The target was an addiction module toxin from the Patescibacteria group, possibly a single domain of it: MYSIIRTKAFERSYKRLKQSGMKEQVIDSLKNVIDTLASGKTLASNHRDHKLTGYFSEYRECHVRPNLLLVYQIDHGNLILILVDIGSHPYLFG

The starting binder was a nanobody of 119 residues: EVQLLESGGGLVQPGGSLRLSCAASGRISGFSSMAWFRQAPGKERELVSEIFLLGRTDYADSVKGRFTISRDNSKNTLYLQMNSLKPEDTAVYYCNAERQTLDDDYDYWGQGTLVTVSS

Predicted complex (target, then binder):
């Protein structure tokens, strides 16, 4: 079981999504993705989980939904999952 | 330990522009956010603008549309472009960088650069 860190950026973005009417189905999908990662398990292929490139190569992104991304960092040595941010591609990468 | 050094402050007339820079002694790609704060005499320090790890930005309502935060990861430098400056923008501007870990939040602060807007 990994320790989960929710960054201030993630918290603010998540709050914004909830206030805009995030559906229960989307919330459940996000929880399942986070629980899978925190268990140290690989996400199913439909989440298109992959390493970011360039200056962000320490981070990974996956698709909670086709246009809803979770960006995270995972340290398997220390059993830490960091939730970095969440949102659409244009929102996250501005 | 990372050091932040601000530059670009000065005296400018109302309506003028300035560009602030914040040079970091280390890689900025590891910070969860970087920000500009300001403190006018007799007032509390306030957030001006923030840029998050992946590039999204936020602005205080008082500067929205006039100020633009940006960064260059290859130069480890944060910028603040300030346009349409007003006397109420007069303050010492501070560069801030934040890294979050399991144990605690780490904040790094620059020494500040003075911006004076007066006729």
């Amino acid at each position: 079981m990994y320790s989960i860190i929710r960054t201030k950026a993630f918290e603010r973005s998540y709050k914004r999504l909830k206030q805009s009417g995030m559906k229960e189905q989307v919330i459940d999908s996000l929880k399942n993705v986070i629980d899978t990662l925190a268990s140290g398990k690989t996400l199913a292929s439909n989440h298109r989980d992959h390493k970011l490139t360039g200056y962000f190569s320490e981070y990974r992104e996956c698709h909670v939904r086709p246009n809803l991304l979770l960006v995270y960092q995972i340290d398997h040595g220390n059993l830490i999952l960091i939730l970095v941010d969440i949102g659409s591609h244009p929102y996250l990468f501005g | 330990e990372v050091q932040l050094l601000e530059s670009g402050g000065g005296l400018v007339q109302p309506g003028g522009s300035l560009r602030l820079s914040c040079a970091a002694s280390g890689r900025i790609s590891g910070f969860s956010s970087m920000a500009w704060f300001r403190q006018a005499p007799g007032k509390e320090r306030e957030l001006v603008s923030e840029i998050f790890l992946l590039g999204r930005t936020d602005y205080a309502d008082s500067v929205k549309g006039r100020f633009t935060i940006s960064r260059d990861n290859s130069k480890n430098t944060l910028y603040l472009q300030m346009n349409s400056l007003k006397p109420e923008d007069t303050a010492v501007y501070y560069c801030n960088a934040e890294r979050q870990t399991l144990d605690d939040d780490y904040d790094y602060w620059g020494q500040g650069t003075l911006v004076t807007v007066s006729s």

The site on the target comprised a basic helical stretch (K8, A9, R12, S13, R16), helical residues near the C terminus (Y91, L92, F93), a strand surface (I5, R6, Y59, V71, I80, V84, D85) and loop residues (T7, L52, Y55, F56, G94). Both chains are numbered sequentially, without an antibody numbering scheme, and residues below belong to the binder unless assigned to the target. All structures and binding changes were predicted by a computational model, and none was measured. Each mutant was built on and compared with the baseline, the best design up to that point.

## R27→N + E50→V

Introducing R27→N + E50→V gave looser predicted binding. R27 in CDR1 had made no persistent contact, whereas E50 in CDR2 had formed a salt bridge with target R12. The mutant could not be placed reliably on the target. Loss of the acidic group was a plausible cause, although the substitutions were not separated.

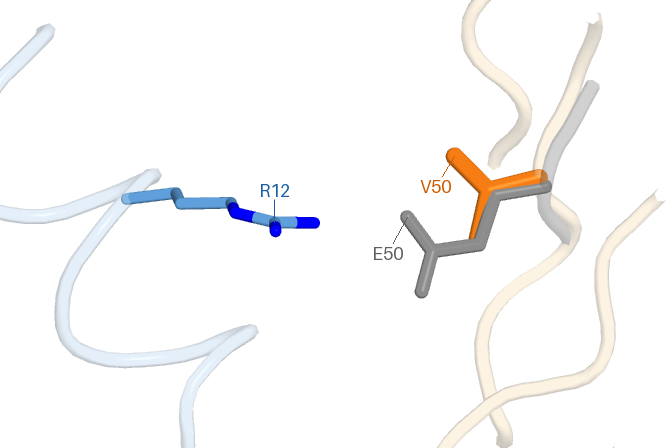
E50→V beside target R12, with the old side chain in gray, the new one in orange and the target in blue. These views use one predicted model apiece and draw its polar contacts as dashes; the discussion ignores those that don't recur across predictions.

## L54→Y + E98→F

Predicted affinity for L54→Y + E98→F declined steeply from the baseline. L54 in CDR2 had rested against target F56, V71 and F93, while E98 in CDR3 had paired with the charge of target K8. No dependable complex emerged. Tyrosine may have crowded the hydrophobic patch, or phenylalanine may have been a poor partner for the lysine.

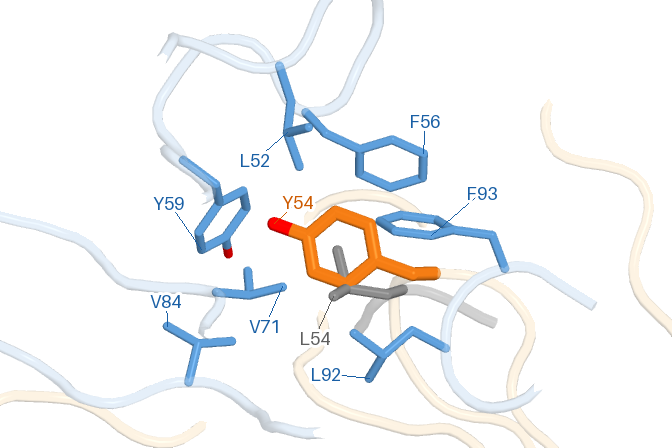
L54→Y among target residues including F56, V71, L92 and F93.

## S32→I + Y106→I

Against the target, the S32→I + Y106→I form was predicted to perform better than the baseline, and both substitutions were carried forward. S32 in CDR1 had lacked a stable contact, but isoleucine reached target T7. Position 106 in CDR3 stayed unengaged. The added nonpolar contact probably helped, even though R56 stopped packing against target D85 and Q100 lost its hydrogen bond to the backbone of target K8. Neither substitution was tested alone.

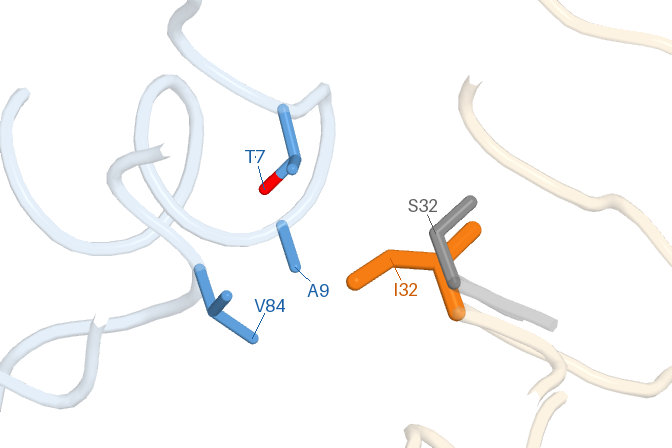
S32→I with target T7, A9 and V84.

## F52→Y

The F52→Y mutant showed roughly unchanged predicted affinity and was not retained. Either ring at this CDR2 position lay against target A9, and tyrosine added a hydrogen bond to target R12. That bond may only have repaid the cost of taking the hydroxyl out of water.

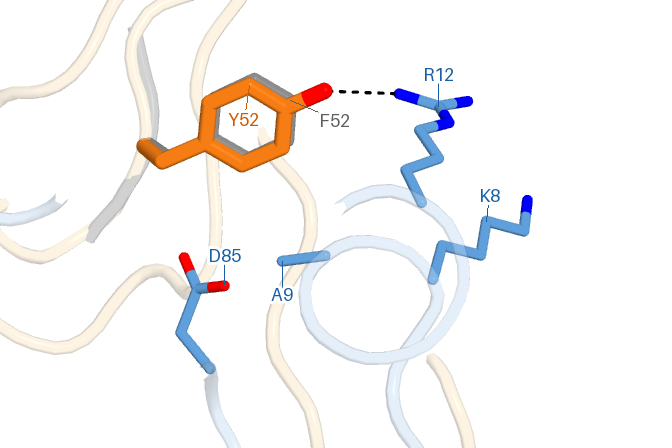
F52→Y with target K8, A9, R12 and D85.

## S33→R

When introduced into the baseline, S33→R impaired modelled binding. The CDR1 serine had hydrogen-bonded to target K8, whereas arginine brought positive charge close to target R12. E50 and E98 also lost their salt bridges to target K8, and a new one from D105 apparently did not compensate.

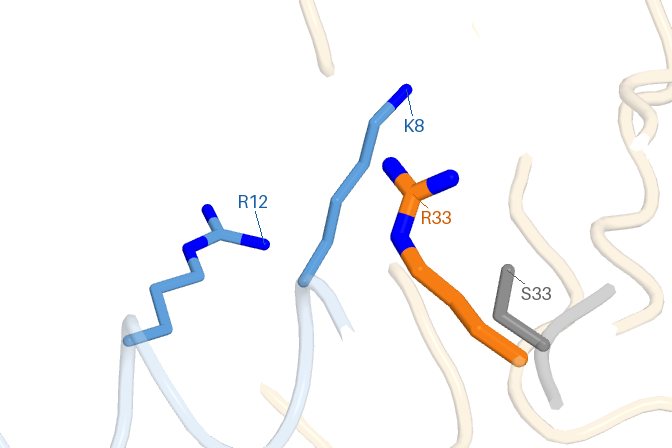
S33→R near target K8 and R12.

## S29→G + L53→H

With S29→G + L53→H, computed binding became much looser. Glycine in CDR1 gave up the contact with target Y55. In CDR2, histidine kept leucine's packing against target Y59 and added a hydrogen bond to it, but no longer met target F56. S33 and E50 both released target K8, although Q100 gained a bond to the backbone of target R6. Either substitution could have driven the decline.

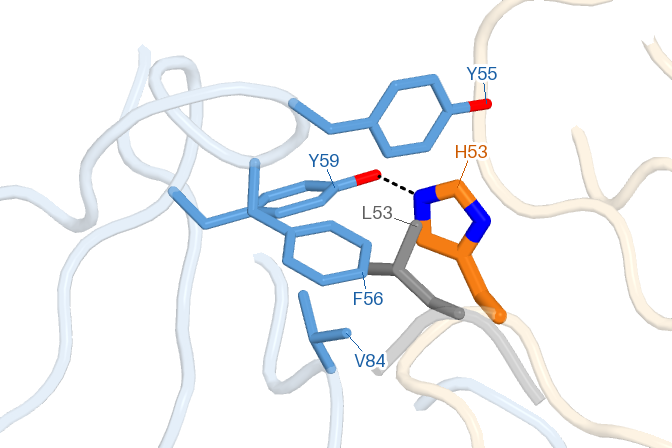
L53→H with target Y55, F56, Y59 and V84.

## S33→N

The affinity predicted for S33→N fell below the baseline. Asparagine found no lasting contact in place of serine's hydrogen bond to target K8, and the E50 salt bridge to that lysine disappeared again. Since asparagine is neutral, charge repulsion could not be the whole explanation at this position.

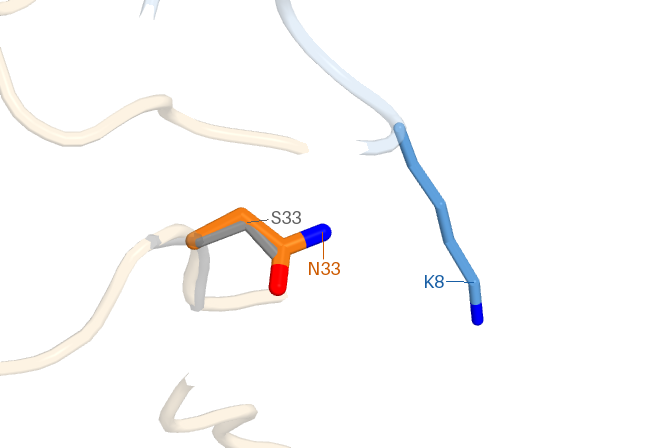
S33→N beside target K8.

## L102→I

The L102→I form performed on a par with the baseline in the model, and leucine was kept. Both isomers packed against target I80, suggesting that this CDR3 contact was insensitive to where the side chain branched.

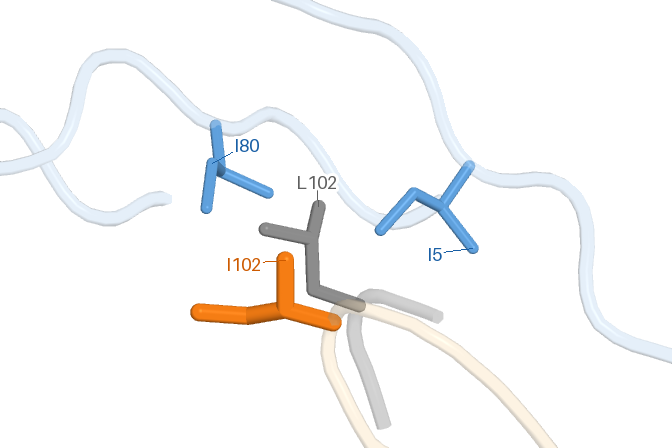
L102→I with target I5 and I80.

## S29→A + G55→N

The S29→A + G55→N mutant lost predicted affinity. Alanine preserved the packing against target Y55. G55 in CDR2 had only grazed target L92, and asparagine merely brushed target L92 and F93. These contacts did not explain the loss.

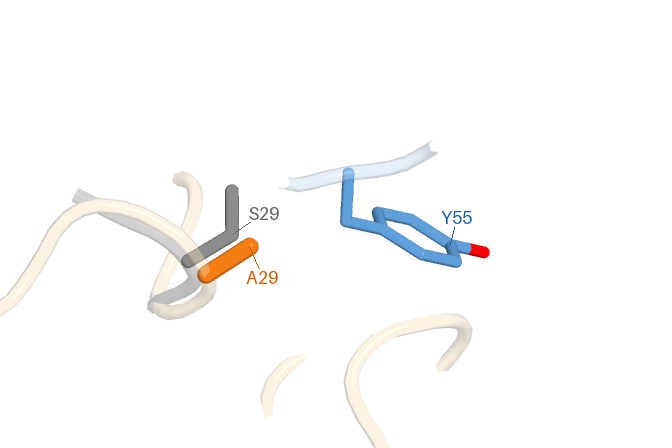
S29→A beside target Y55.

## S33→D

Placed in the baseline, S33→D severely impaired predicted binding. Aspartate formed a salt bridge with target R12, but target K8 lost both the serine hydrogen bond and the E50 salt bridge. Positive, neutral and negative replacements had now shared those losses, which implied that the small hydroxyl side chain helped to organize the contacts around the lysine.

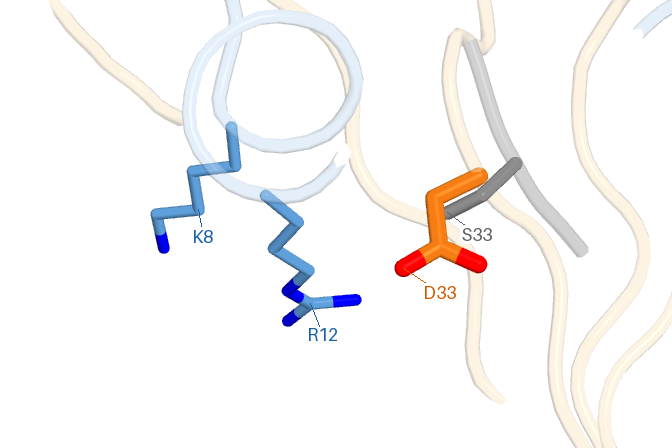
S33→D near target K8 and R12.

## G55→M

Introducing G55→M led to far looser modelled binding. Glycine had barely reached target L92, and methionine made only glancing contact with target F56 and L92, so the contacts offered little explanation. Glycine permits backbone angles that other residues disfavor, and the CDR2 loop may have needed them, which would also fit the earlier asparagine mutant.

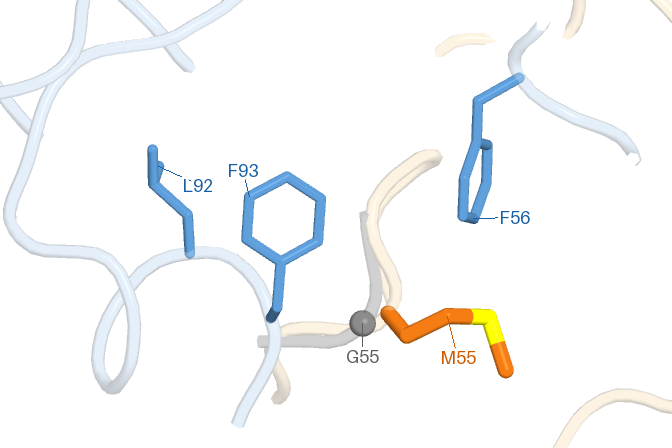
G55→M with target F56, L92 and F93.

## F52→P

Computed affinity for F52→P dropped far below the baseline. Phenylalanine had packed against target A9, and the mutant had no reliably defined binding position. Proline removes the aromatic surface and restricts the backbone, either of which could have unsettled CDR2.

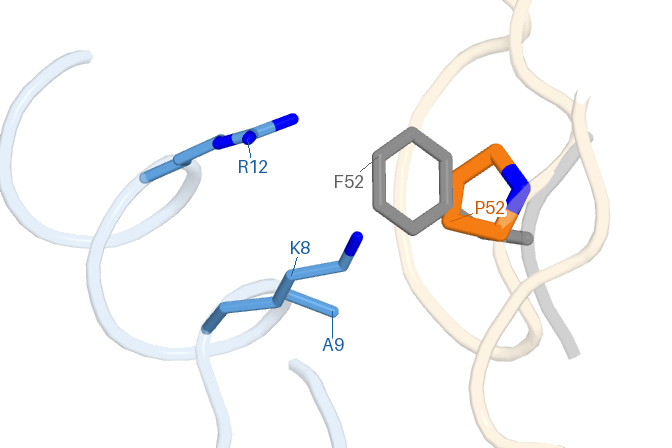
F52→P laid onto the earlier design's pose, with target K8, A9 and R12.

## L54→G + L102→I

Against the target, the L54→G + L102→I form was predicted to perform far worse than the baseline. L54 had contacted target F56, V71, L92 and F93, and L102 had contacted target I80, but the mutant's placement was uncertain. Because L102→I alone had been about neutral, the likely cause was removal of L54 from its hydrophobic patch.

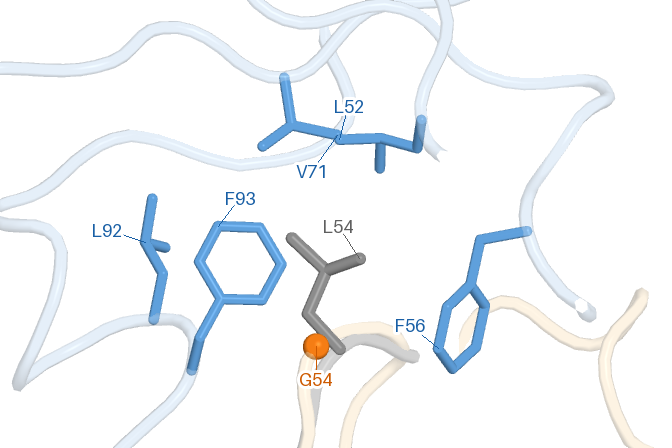
L54→G among target L52, F56, V71, L92 and F93.

## E50→Q

The E50→Q mutant showed a loss of predicted affinity. In the baseline, glutamate had formed salt bridges with target K8 and R12, whereas glutamine only hydrogen-bonded to the arginine. S33 also lost its bond to target K8, while D105 gained a salt bridge there. As the side chains are similar in size, the result pointed to a need for negative charge.

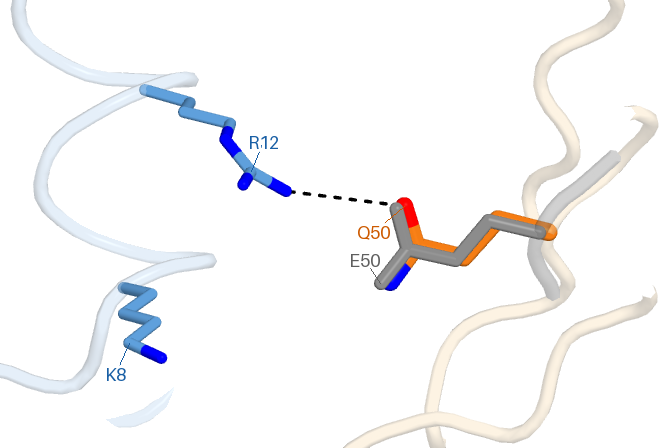
E50→Q with target K8 and R12.

## L53→Q + T101→L

When introduced together, L53→Q + T101→L greatly weakened computed binding. Glutamine hydrogen-bonded to target Y59 and packed against target Y59 and V84, but lacked leucine's contact with target F56. L54 also gained contact with target Y59. Position 101 in CDR3 only skimmed target I5 before and after, making the polar residue at 53 the likelier, though unproven, cause.

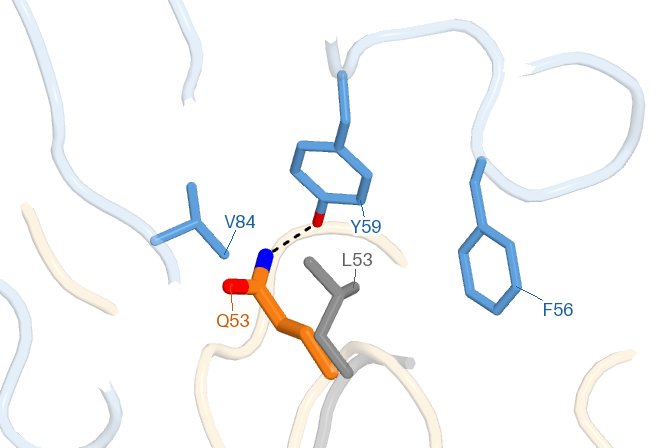
L53→Q with target F56, Y59 and V84.

## S29→N + L53→F

With S29→N + L53→F, the model gave much looser binding. Asparagine still met target Y55, and phenylalanine kept the contacts with target F56 and Y59 while adding target V84. However, S33 and E50 lost their hold on target K8. The larger ring may have shifted the binder, but an effect of N29 could not be excluded.

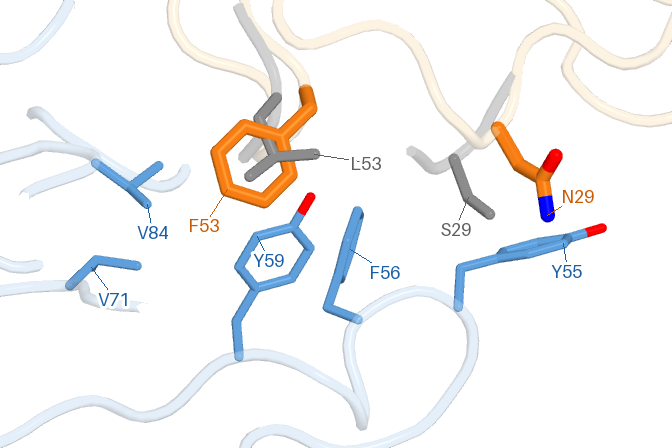
L53→F and S29→N with target Y55, F56, Y59, V71 and V84.

## R56→I + L102→V

Predicted affinity for R56→I + L102→V declined sharply. R56 in CDR2 had formed a salt bridge with target D85 and hydrogen bonds to target S13, Y91 and the backbone of target A9, despite lying near the like-charged target R16. It had also packed against target Y91 and L92, bonding backbone to backbone with the latter. The mutant yielded no trustworthy complex. Isoleucine cannot supply arginine's polar side-chain contacts, which probably mattered, although shortening L102 beside target I80 may have contributed.

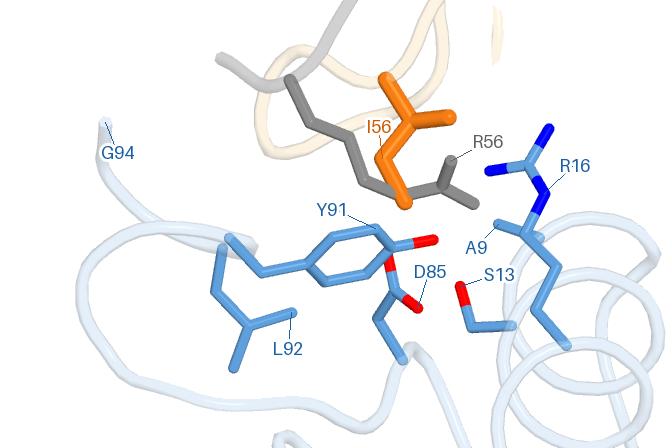
R56→I among target residues including A9, S13, R16, D85, Y91 and L92.

## E98→T

The E98→T form performed better than the baseline in the prediction and replaced it. Threonine exchanged the salt bridge with target K8 for a hydrogen bond while still packing against the lysine, and I32 gained contact with target A9. With E50 already supplying a countercharge, a compact polar residue may have fitted better here.

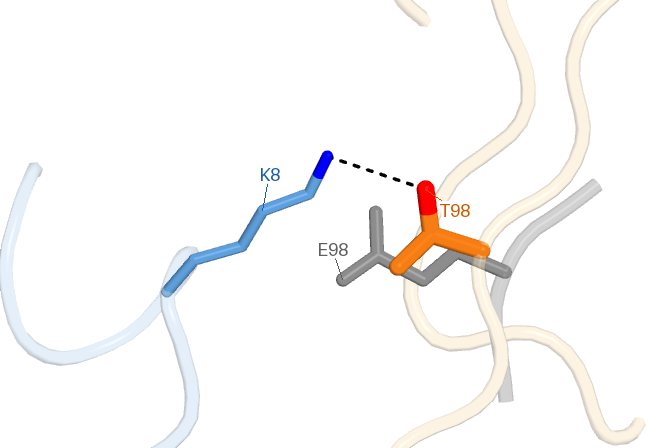
E98→T beside target K8.

## D58→E

The D58→E mutant gained predicted affinity and was adopted. D58 in CDR2 had paired with target R16 in the starting design but had no persistent contact in the current baseline. Glutamate formed salt bridges with target R12 and R16, presumably because its extra methylene group brought the same charge within reach.

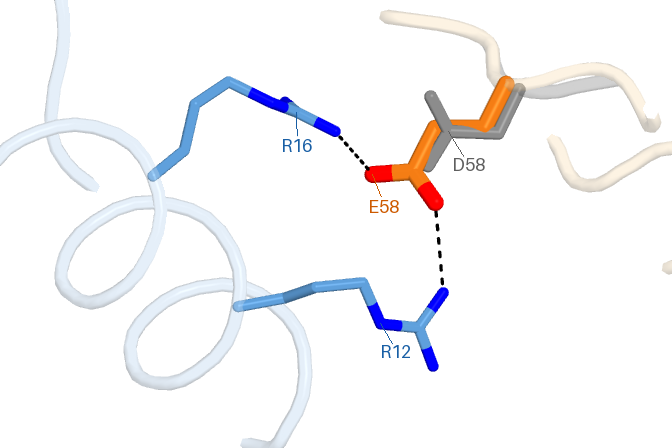
D58→E with target R12 and R16.

## The resulting design and the target's preferences

The best design carried S32→I + D58→E + E98→T + Y106→I and was predicted to bind far better than the starting nanobody, through a confidently modelled interface.

Its sequence was: EVQLLESGGGLVQPGGSLRLSCAASGRISGFISMAWFRQAPGKERELVSEIFLLGRTEYADSVKGRFTISRDNSKNTLYLQMNSLKPEDTAVYYCNATRQTLDDDIDYWGQGTLVTVSS

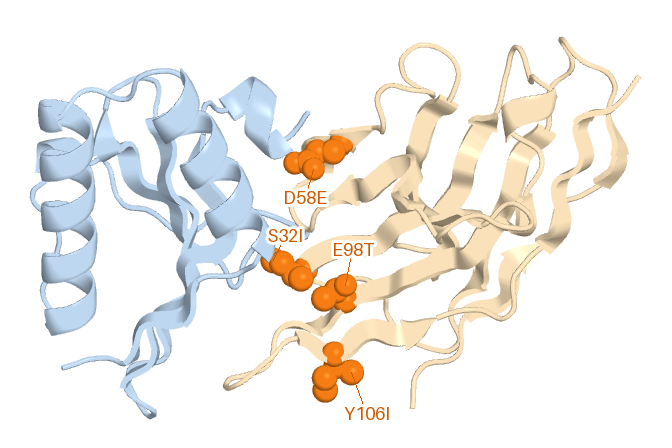
The final complex, with the target in pale blue, the binder in pale orange and side chains that differ from the start as orange spheres.

Opposite the target's basic helix, the predictions favored carefully placed acids: glutamate at 50 for target K8 and R12, and glutamate at 58 for target R12 and R16. Small hydroxyl residues, S33 and T98, completed the setting of target K8. Nearby, I32 covered target T7, K8 and A9, although its benefit was seen only alongside Y106→I, and either phenylalanine or tyrosine served at 52.

On the hydrophobic surface, the predictions favored leucine at 53 against target Y59 and at 54 against target F56, V71, L92 and F93. These were followed by glycine at 55 and by arginine at 56, which engaged target S13, D85 and Y91. At the edges, S29 and framework N73 met target Y55, Q100 lay against target I5 and T7, and leucine or isoleucine at 102 suited target I80.

The predictions argued against enlarging S33, neutralizing E50, placing proline at 52, removing the L54 side chain or replacing G55. Other changes at 53, 54 and 56 were also disfavored, though only in paired substitutions. A new hydrogen bond or salt bridge did not ensure a predicted gain, particularly when the contacts of S33 and E50 with target K8 were lost in exchange.